# Designing a nanobody against an LprI family protein

The target was a lysozyme inhibitor LprI family protein from Phyllobacteriaceae.

Target sequence, possibly a single domain of the protein: MIVALFDRPDERSKPMRAIAIAIPALFSVMPAFASNWYEGDYQRCADEDTTVDIVMCVGGLHEEWDARLNAAYRTAIEPLEGERRTQFRDVQRAWIAYRDANCGYYRSGEGTIAAIEGNVCMFALTRDRAEELEMLVGQ

Starting nanobody, numbered sequentially along the chain: EVQLVESGGGLVQAGGSLGLSCSASGLTDSSGPMGWYRQAPGKQREFVARIYSNGNTYYADTVKGRFTISRDNAKNTVYLQMNSLKPEDTAVYYCSSKSLFDPEYWGQGTLVTVSS

Predicted complex (target, then binder):
Amino acid sequence: MIVALFDRPDERSKPMRAIAIAIPALFSVMPAFASNWYEGDYQRCADEDTTVDIVMCVGGLHEEWDARLNAAYRTAIEPLEGERRTQFRDVQRAWIAYRDANCGYYRSGEGTIAAIEGNVCMFALTRDRAEELEMLVGQ
Amino acid sequence: EVQLVESGGGLVQAGGSLGLSCSASGLTDSSGPMGWYRQAPGKQREFVARIYSNGNTYYADTVKGRFTISRDNAKNTVYLQMNSLKPEDTAVYYCSSKSLFDPEYWGQGTLVTVSS
Repeated sequence: MIVALFDRPDERSKPMRAIAIAIPALFSVMPAFASNWYEGDYQRCADEDTTVDIVMCVGGLHEEWDARLNAAYRTAIEPLEGERRTQFRDVQRAWIAYRDANCGYYRSGEGTIAAIEGNVCMFALTRDRAEELEMLVGQ
Repeated sequence: EVQLVESGGGLVQAGGSLGLSCSASGLTDSSGPMGWYRQAPGKQREFVARIYSNGNTYYADTVKGRFTISRDNAKNTVYLQMNSLKPEDTAVYYCSSKSLFDPEYWGQGTLVTVSS
């Protein structure tokens, strides 16, 4: 009885088949509820070369949307009277307080990224509110 | 009563620097944005810079990179540092407090003259 067939692959010419799959832990640092902040009009600023240029460009977007927000608010509140008018004004006041506090949180973060995050927060929240009010008044 | 008082205007050579300040008193909504506008002779008043109480800042394209707005919330004072001044920066500079819910307030203005 002759039984000793033993065949070993050359381990130098064929790497071991034990593959450890390491998934890169690099995910977006953006919070899930803030994922749309860097979309849409932000793309007009995405090609800027420096942090300062990004901050300034996004500041311009905020000013454009601030003008739209104020116009939409004035249109929305114009036909309101009595308690409905007071209630709508109070809602907008609470929203402004929320935006400024939330974006102040991002602006007070560490590093130069905080200036970008603060201005992007102001832009994106102002845009979203302006669009909400524009939809309310059929604009 | 609300008062906005500007100071720091004057004559400066082109390429020079000048600092403006605006002290505010009597505001009912002291958390509102404050800013600077300017008016050159024969022109309409134009936006220069704005700052929110949270520290976010905004600039007109014509001044970005040269001007810096800042705010001392404890003193209720806003500042405009103007560097690399050009003759086209010659104007009366106005401090403003703009809120959607309050009347628009303006200071008396301070003259800045940039000579070539």

All structures and effects on binding described here were computed predictions, not laboratory measurements.

1. As far as binding the target went, Tyr52Phe was predicted to be detrimental. The mutation removed a hydroxyl from the binder's CDR2 loop while keeping the aromatic ring. Neither this design nor the starting nanobody could be placed reliably on the target, so there were no contacts to explain the difference. The starting nanobody remained the running best.

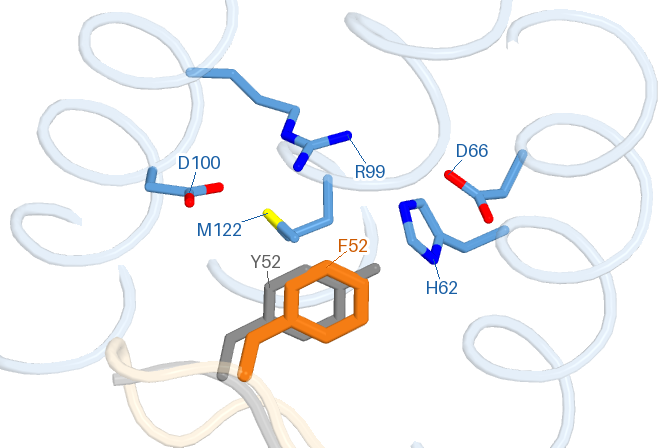
Tyr52Phe, with the old side chain in gray, the new one in orange, and target residues His62, Asp66, Arg99, Asp100 and Met122 in blue. Here and below, any dashes link polar atoms that lie close in one sampled model; some don't hold up in repeat predictions, and the text doesn't count them.

2. The Asn54His/Tyr58Leu variant lost predicted affinity. Both mutations lay in CDR2, where an amide became an imidazole and an aromatic ring became a branched aliphatic group. Again there was no dependable binding geometry before or after, and the two effects could not be separated. Neither mutation was kept.

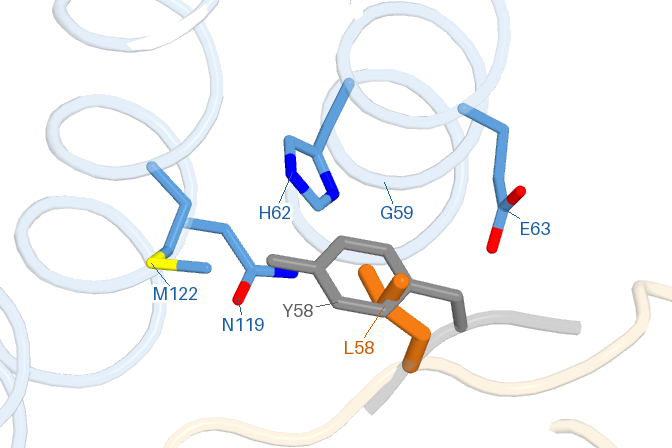
Tyr58Leu with target residues Gly59, His62, Glu63, Asn119 and Met122.

3. Introducing Arg50His/Asn56His/Leu100Met greatly raised the binder's predicted affinity, and a well-defined complex emerged. In CDR2, His50 hydrogen-bonded to the target's Glu63, while His56 hydrogen-bonded to its Asn119 and rested against its Met122. In CDR3, Met100 lay against target residues Leu69, Asn70, Tyr73, Gln92 and Ile96. Histidine offers both hydrogen bonding and a compact, flat ring, which may have suited this partly polar helical surface, although no single mutation could take the credit. All three were carried forward in the new running best.

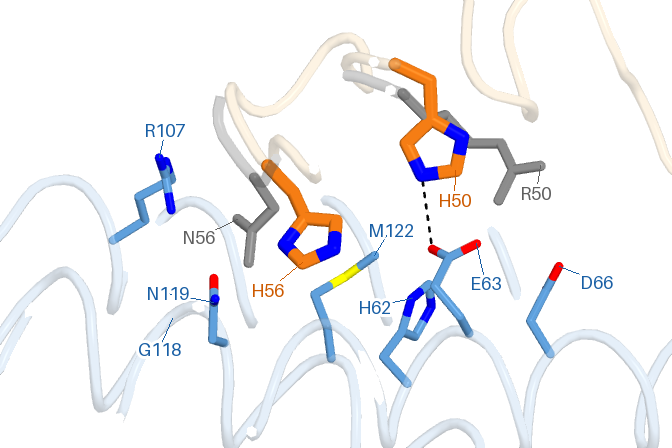
Arg50His and Asn56His with target residues including His62, Glu63, Arg107, Asn119 and Met122.

4. Tyr52Gln/Asn54Arg/Tyr58Ser registered a large drop in predicted affinity. In the running best, the binder's Tyr52 leaned on the target's His62 and Met122, and Tyr58 covered the target's Met56, Gly59, Gly60 and Glu63. The binder's Asn54 hydrogen-bonded to the backbone of target Asp100. The variant had no reliable placement. Glycines leave a shallow patch on a helix that a tyrosine can cover and a serine cannot, so lost packing was a plausible cause, though the bulky arginine may also have interfered.

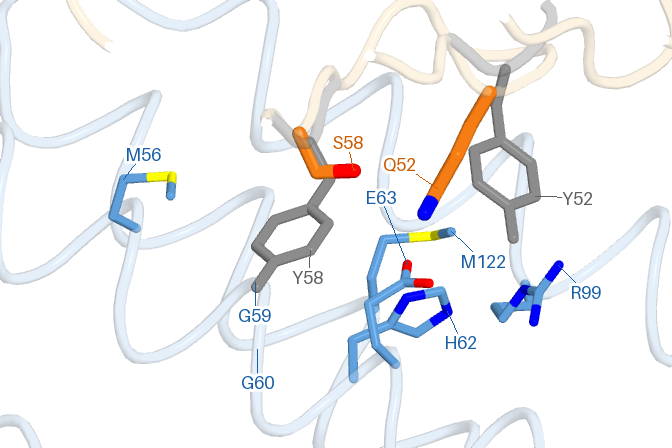
Tyr52Gln and Tyr58Ser overlaid on the earlier design's pose, with target residues including Met56, Gly59, Gly60, His62 and Met122.

5. In the Phe101Met variant, predicted recognition of the target was about the same. Phe101, in CDR3, sat among the target's Tyr73, Arg89, Gln92, Arg93 and Ile96, and methionine reached the same residues, presumably because its flexible nonpolar chain could adapt to the space. A salt bridge between the binder's framework Lys64 and the target's Asp53 disappeared. With no clear gain, the running best kept Phe101.

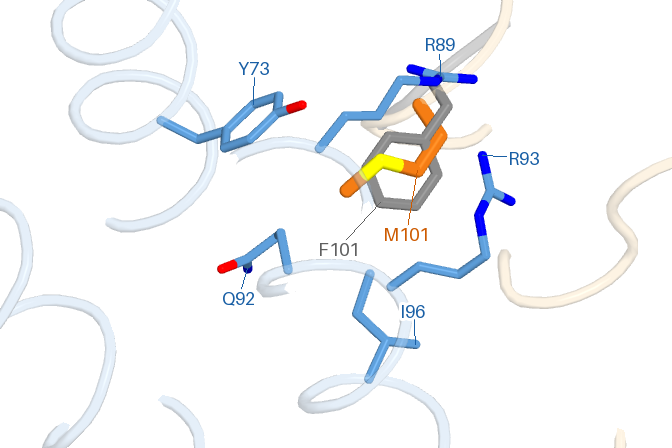
Phe101Met with target residues Tyr73, Arg89, Gln92, Arg93 and Ile96.

6. For binding to the target, Phe101Tyr was predicted to be strongly detrimental. Only a hydroxyl was added to the ring that had nestled by the target's Tyr73 and Ile96, yet the complex was no longer well defined. The site may have lacked room at the ring's tip, or a partner for a buried polar group. The mutation was dropped.

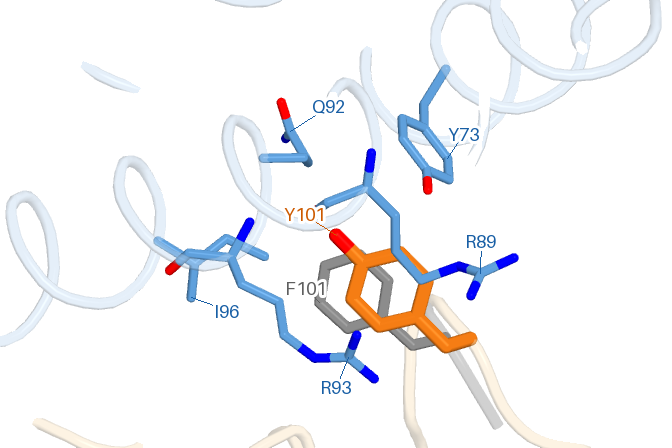
Phe101Tyr overlaid on the earlier design's pose, with target residues Tyr73, Arg89, Gln92, Arg93 and Ile96.

7. The Met100Pro variant gained predicted affinity and became the running best. Where methionine had lain against the target's Leu69, Asn70, Tyr73, Gln92 and Ile96, proline only grazed Asn70, Tyr73 and Ile96. The salt bridge from binder Lys64 to target Asp53 was also lost, so the contacts did not explain the gain. Proline restricts the backbone, and it may have held CDR3 in a shape that presented the neighboring Phe101 well.

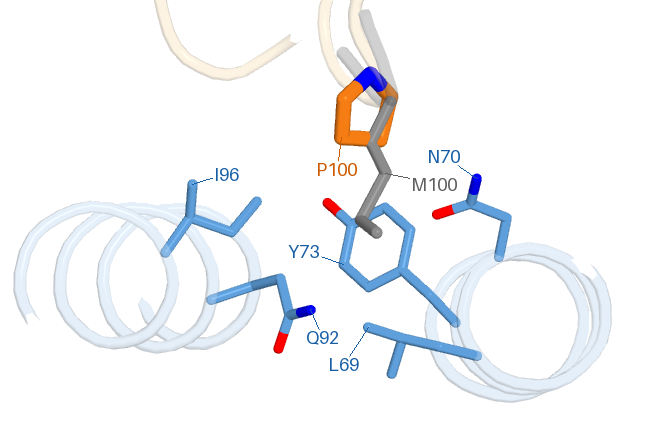
Met100Pro with target residues Leu69, Asn70, Tyr73, Gln92 and Ile96.

8. Introducing Ser31Ala/His50Arg/Asp102Gly sharply lowered predicted affinity. Ser31 in CDR1 had touched the target's Ile96, His50 had hydrogen-bonded to the target's Glu63, and Asp102 in CDR3 had had no consistent partner. Afterward the binder's position was uncertain. Arginine might seem a natural match for glutamate, but it may have been too long for the space histidine occupied. A glycine loosening CDR3 was another possible cause. The running best was unchanged.

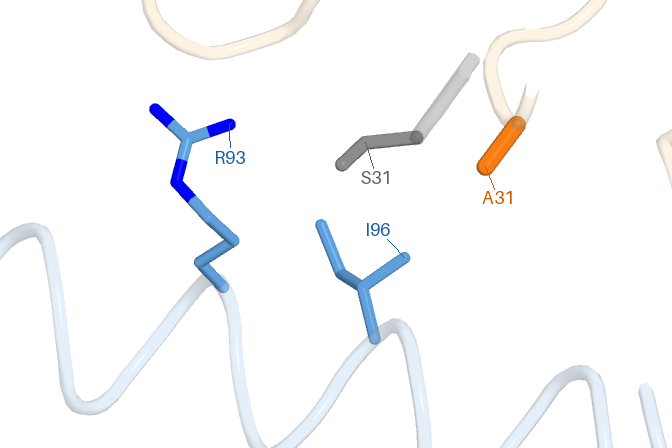
Ser31Ala overlaid on the earlier design's pose, with target residues Arg93 and Ile96.

9. Tyr58Leu/Phe101Leu came back with predicted affinity far down and was discarded. It replaced the binder ring lying over the target's Gly59 and Gly60 as well as the one beside its Tyr73 and Ile96, and no convincing complex remained. Leucine is hydrophobic but branched, which suggested that shape or reach mattered at one or both sites.

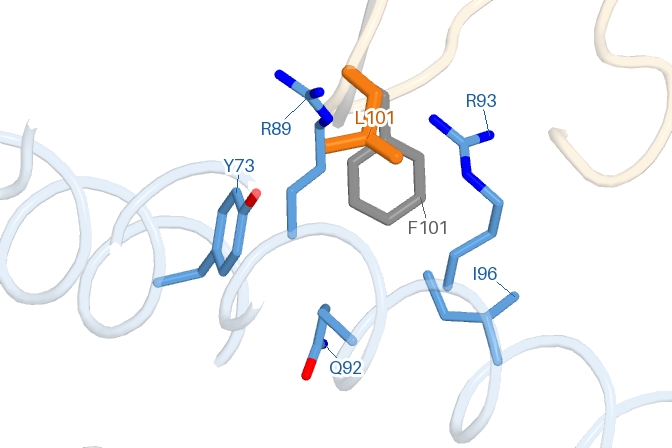
Phe101Leu overlaid on the earlier design's pose, with target residues Tyr73, Arg89, Gln92, Arg93 and Ile96.

10. In the Phe101Glu variant, predicted recognition was far poorer. The target's Arg89 and Arg93 might have looked like salt-bridge partners, but the binder found no settled position. Phenylalanine had probably been using the nonpolar stems of those arginines, together with the target's Tyr73 and Ile96. A greasy site would also explain why methionine was tolerated while a carboxylate was not. Phe101 stayed.

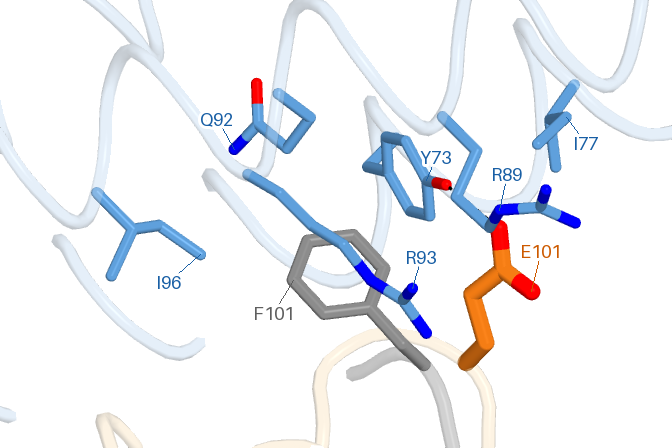
Phe101Glu with target residues Tyr73, Ile77, Arg89, Gln92, Arg93 and Ile96.

11. In terms of modelled binding, His50Tyr/Tyr59Gly was highly detrimental. In the running best, His50 hydrogen-bonded to the target's Glu63 and Tyr59 just brushed the target's Met56, whereas the variant could not be placed with confidence. Tyrosine may have been too large at position 50, or glycine may have destabilized the end of CDR2. Neither mutation was kept.

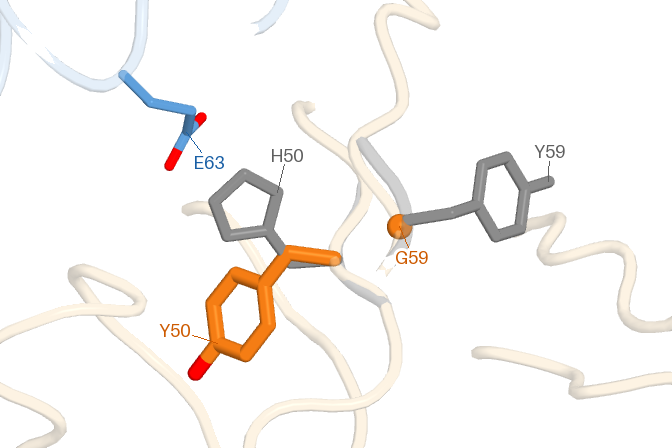
His50Tyr and Tyr59Gly overlaid on the earlier design's pose, with target residue Glu63.

12. The His56Asn/Tyr58Asp/Pro100Met variant lost a great deal of predicted affinity and was set aside. His56 had been hydrogen-bonding to the target's Arg107 and Asn119 while pressing against its Arg107 and Met122, and Tyr58 had covered the glycine patch beside the target's Glu63. No clear interface survived. Since Met100 had supported a defined complex earlier, suspicion fell mainly on CDR2, where asparagine offered less packing surface and aspartate could have been repelled by Glu63.

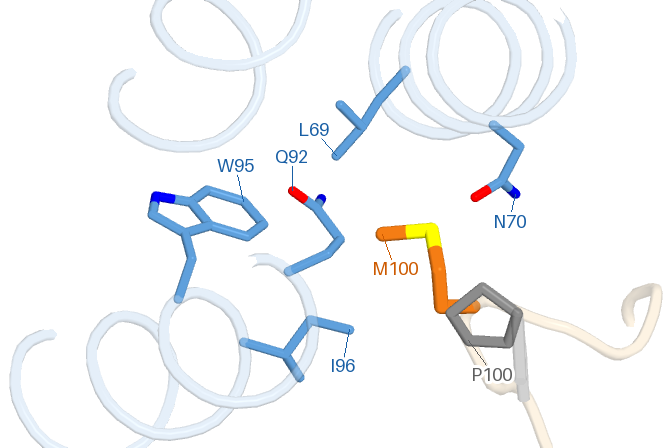
Pro100Met with target residues Leu69, Asn70, Gln92, Trp95 and Ile96.

13. Introducing Ser53Thr lowered predicted affinity by a wide margin. Both residues at this CDR2 position made only glancing contact with the target's Asp100. Elsewhere, binder Lys64 regained its salt bridge to target Asp53, while binder Ser31 lost its packing against target Ile96. The extra methyl group may have shifted the loops, but the contacts did not readily account for so large a loss. The running best kept Ser53.

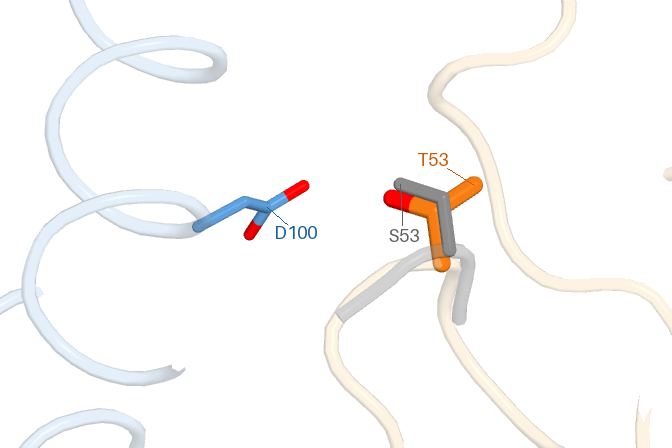
Ser53Thr with target residue Asp100.

14. Asp29Gly/Tyr52Ser/His56Glu showed a steep fall in computed affinity. The mutations removed the CDR1 aspartate that formed a salt bridge with target Arg93, the ring lying against target His62 and Met122, and the histidine that bonded to target Arg107 and Asn119. Glutamate could in principle have paired with Arg107, but no trustworthy complex was predicted. Any of the three could have contributed, and none was carried forward.

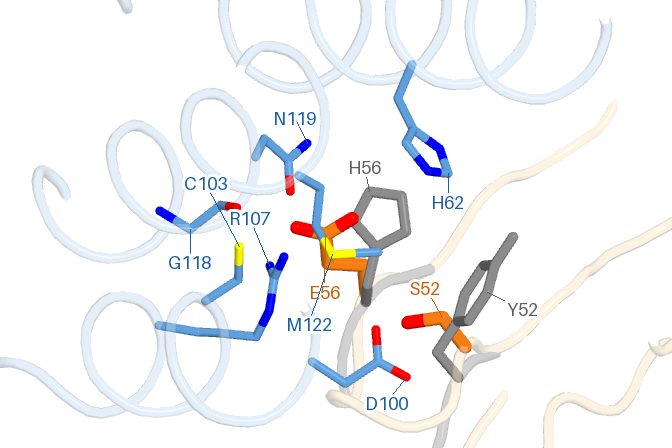
Tyr52Ser and His56Glu overlaid on the earlier design's pose, with target residues including His62, Arg107, Asn119 and Met122.

15. In the Ser30Thr/Thr57His variant, predicted recognition was better, making it the running best. Neither position 30 in CDR1 nor position 57 in CDR2 touched the target consistently, before or after. The binder's His56, however, gained packing against the target's His62. The benefit may therefore have been indirect, through a small adjustment of loop shape, and it could not be assigned to either mutation alone.

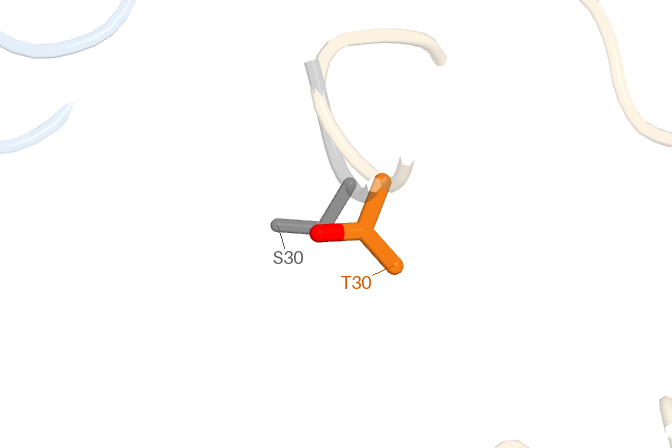
Ser30Thr, with no target residue near enough to be drawn.

The best design overall carried Ser30Thr/Arg50His/Asn56His/Thr57His/Leu100Pro. It had a confidently modelled interface and was predicted to bind far better than the starting nanobody.

Final sequence: EVQLVESGGGLVQAGGSLGLSCSASGLTDTSGPMGWYRQAPGKQREFVAHIYSNGHHYYADTVKGRFTISRDNAKNTVYLQMNSLKPEDTAVYYCSSKSPFDPEYWGQGTLVTVSS

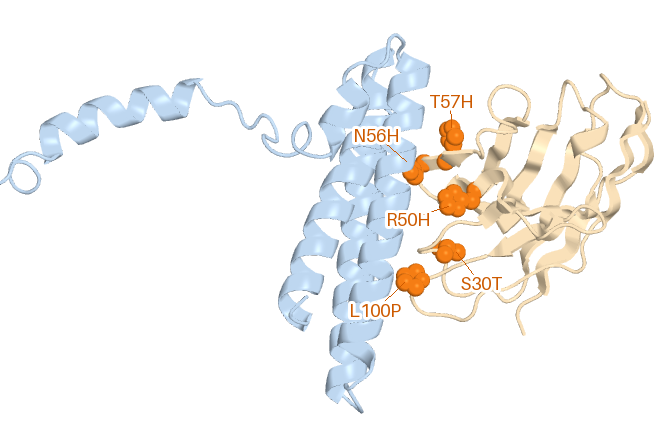
The final complex, with the target in pale blue, the binder in pale orange, and side chains that differ from the start as orange spheres.

Against this target's helices, the predictions favored a CDR2 that combined flat rings with compact hydrogen-bonding groups. In the final design, the binder's His50 bonded to target Glu63, Asn54 to the backbone of target Asp100, and His56 to target His62, Arg107 and Asn119. Tyr52 lay against the target's His62 and Met122, Tyr58 covered the patch around its Gly59 and Gly60, and the binder's Tyr59 and Lys64 rested on target Met56. Most of the CDR2 evidence came from combined mutations, so it supported this arrangement more firmly than any one residue.

At the second patch, around the target's Tyr73 and Ile96, the predictions favored a nonpolar side chain at binder position 101, either phenylalanine or methionine. Proline was preferred to methionine at position 100, and the binder's Ser31 added a contact with Ile96.

The predictions argued against tyrosine or glutamate at binder position 101, threonine at 53, and combinations that stripped out the CDR2 tyrosines or replaced His50 or His56. They also gave little reason to chase charge pairs, since the salt bridge from binder Lys64 vanished in an improved design and returned in a much poorer one. What they favored was close-fitting ring and nonpolar surfaces, supported by well-placed hydrogen bonds.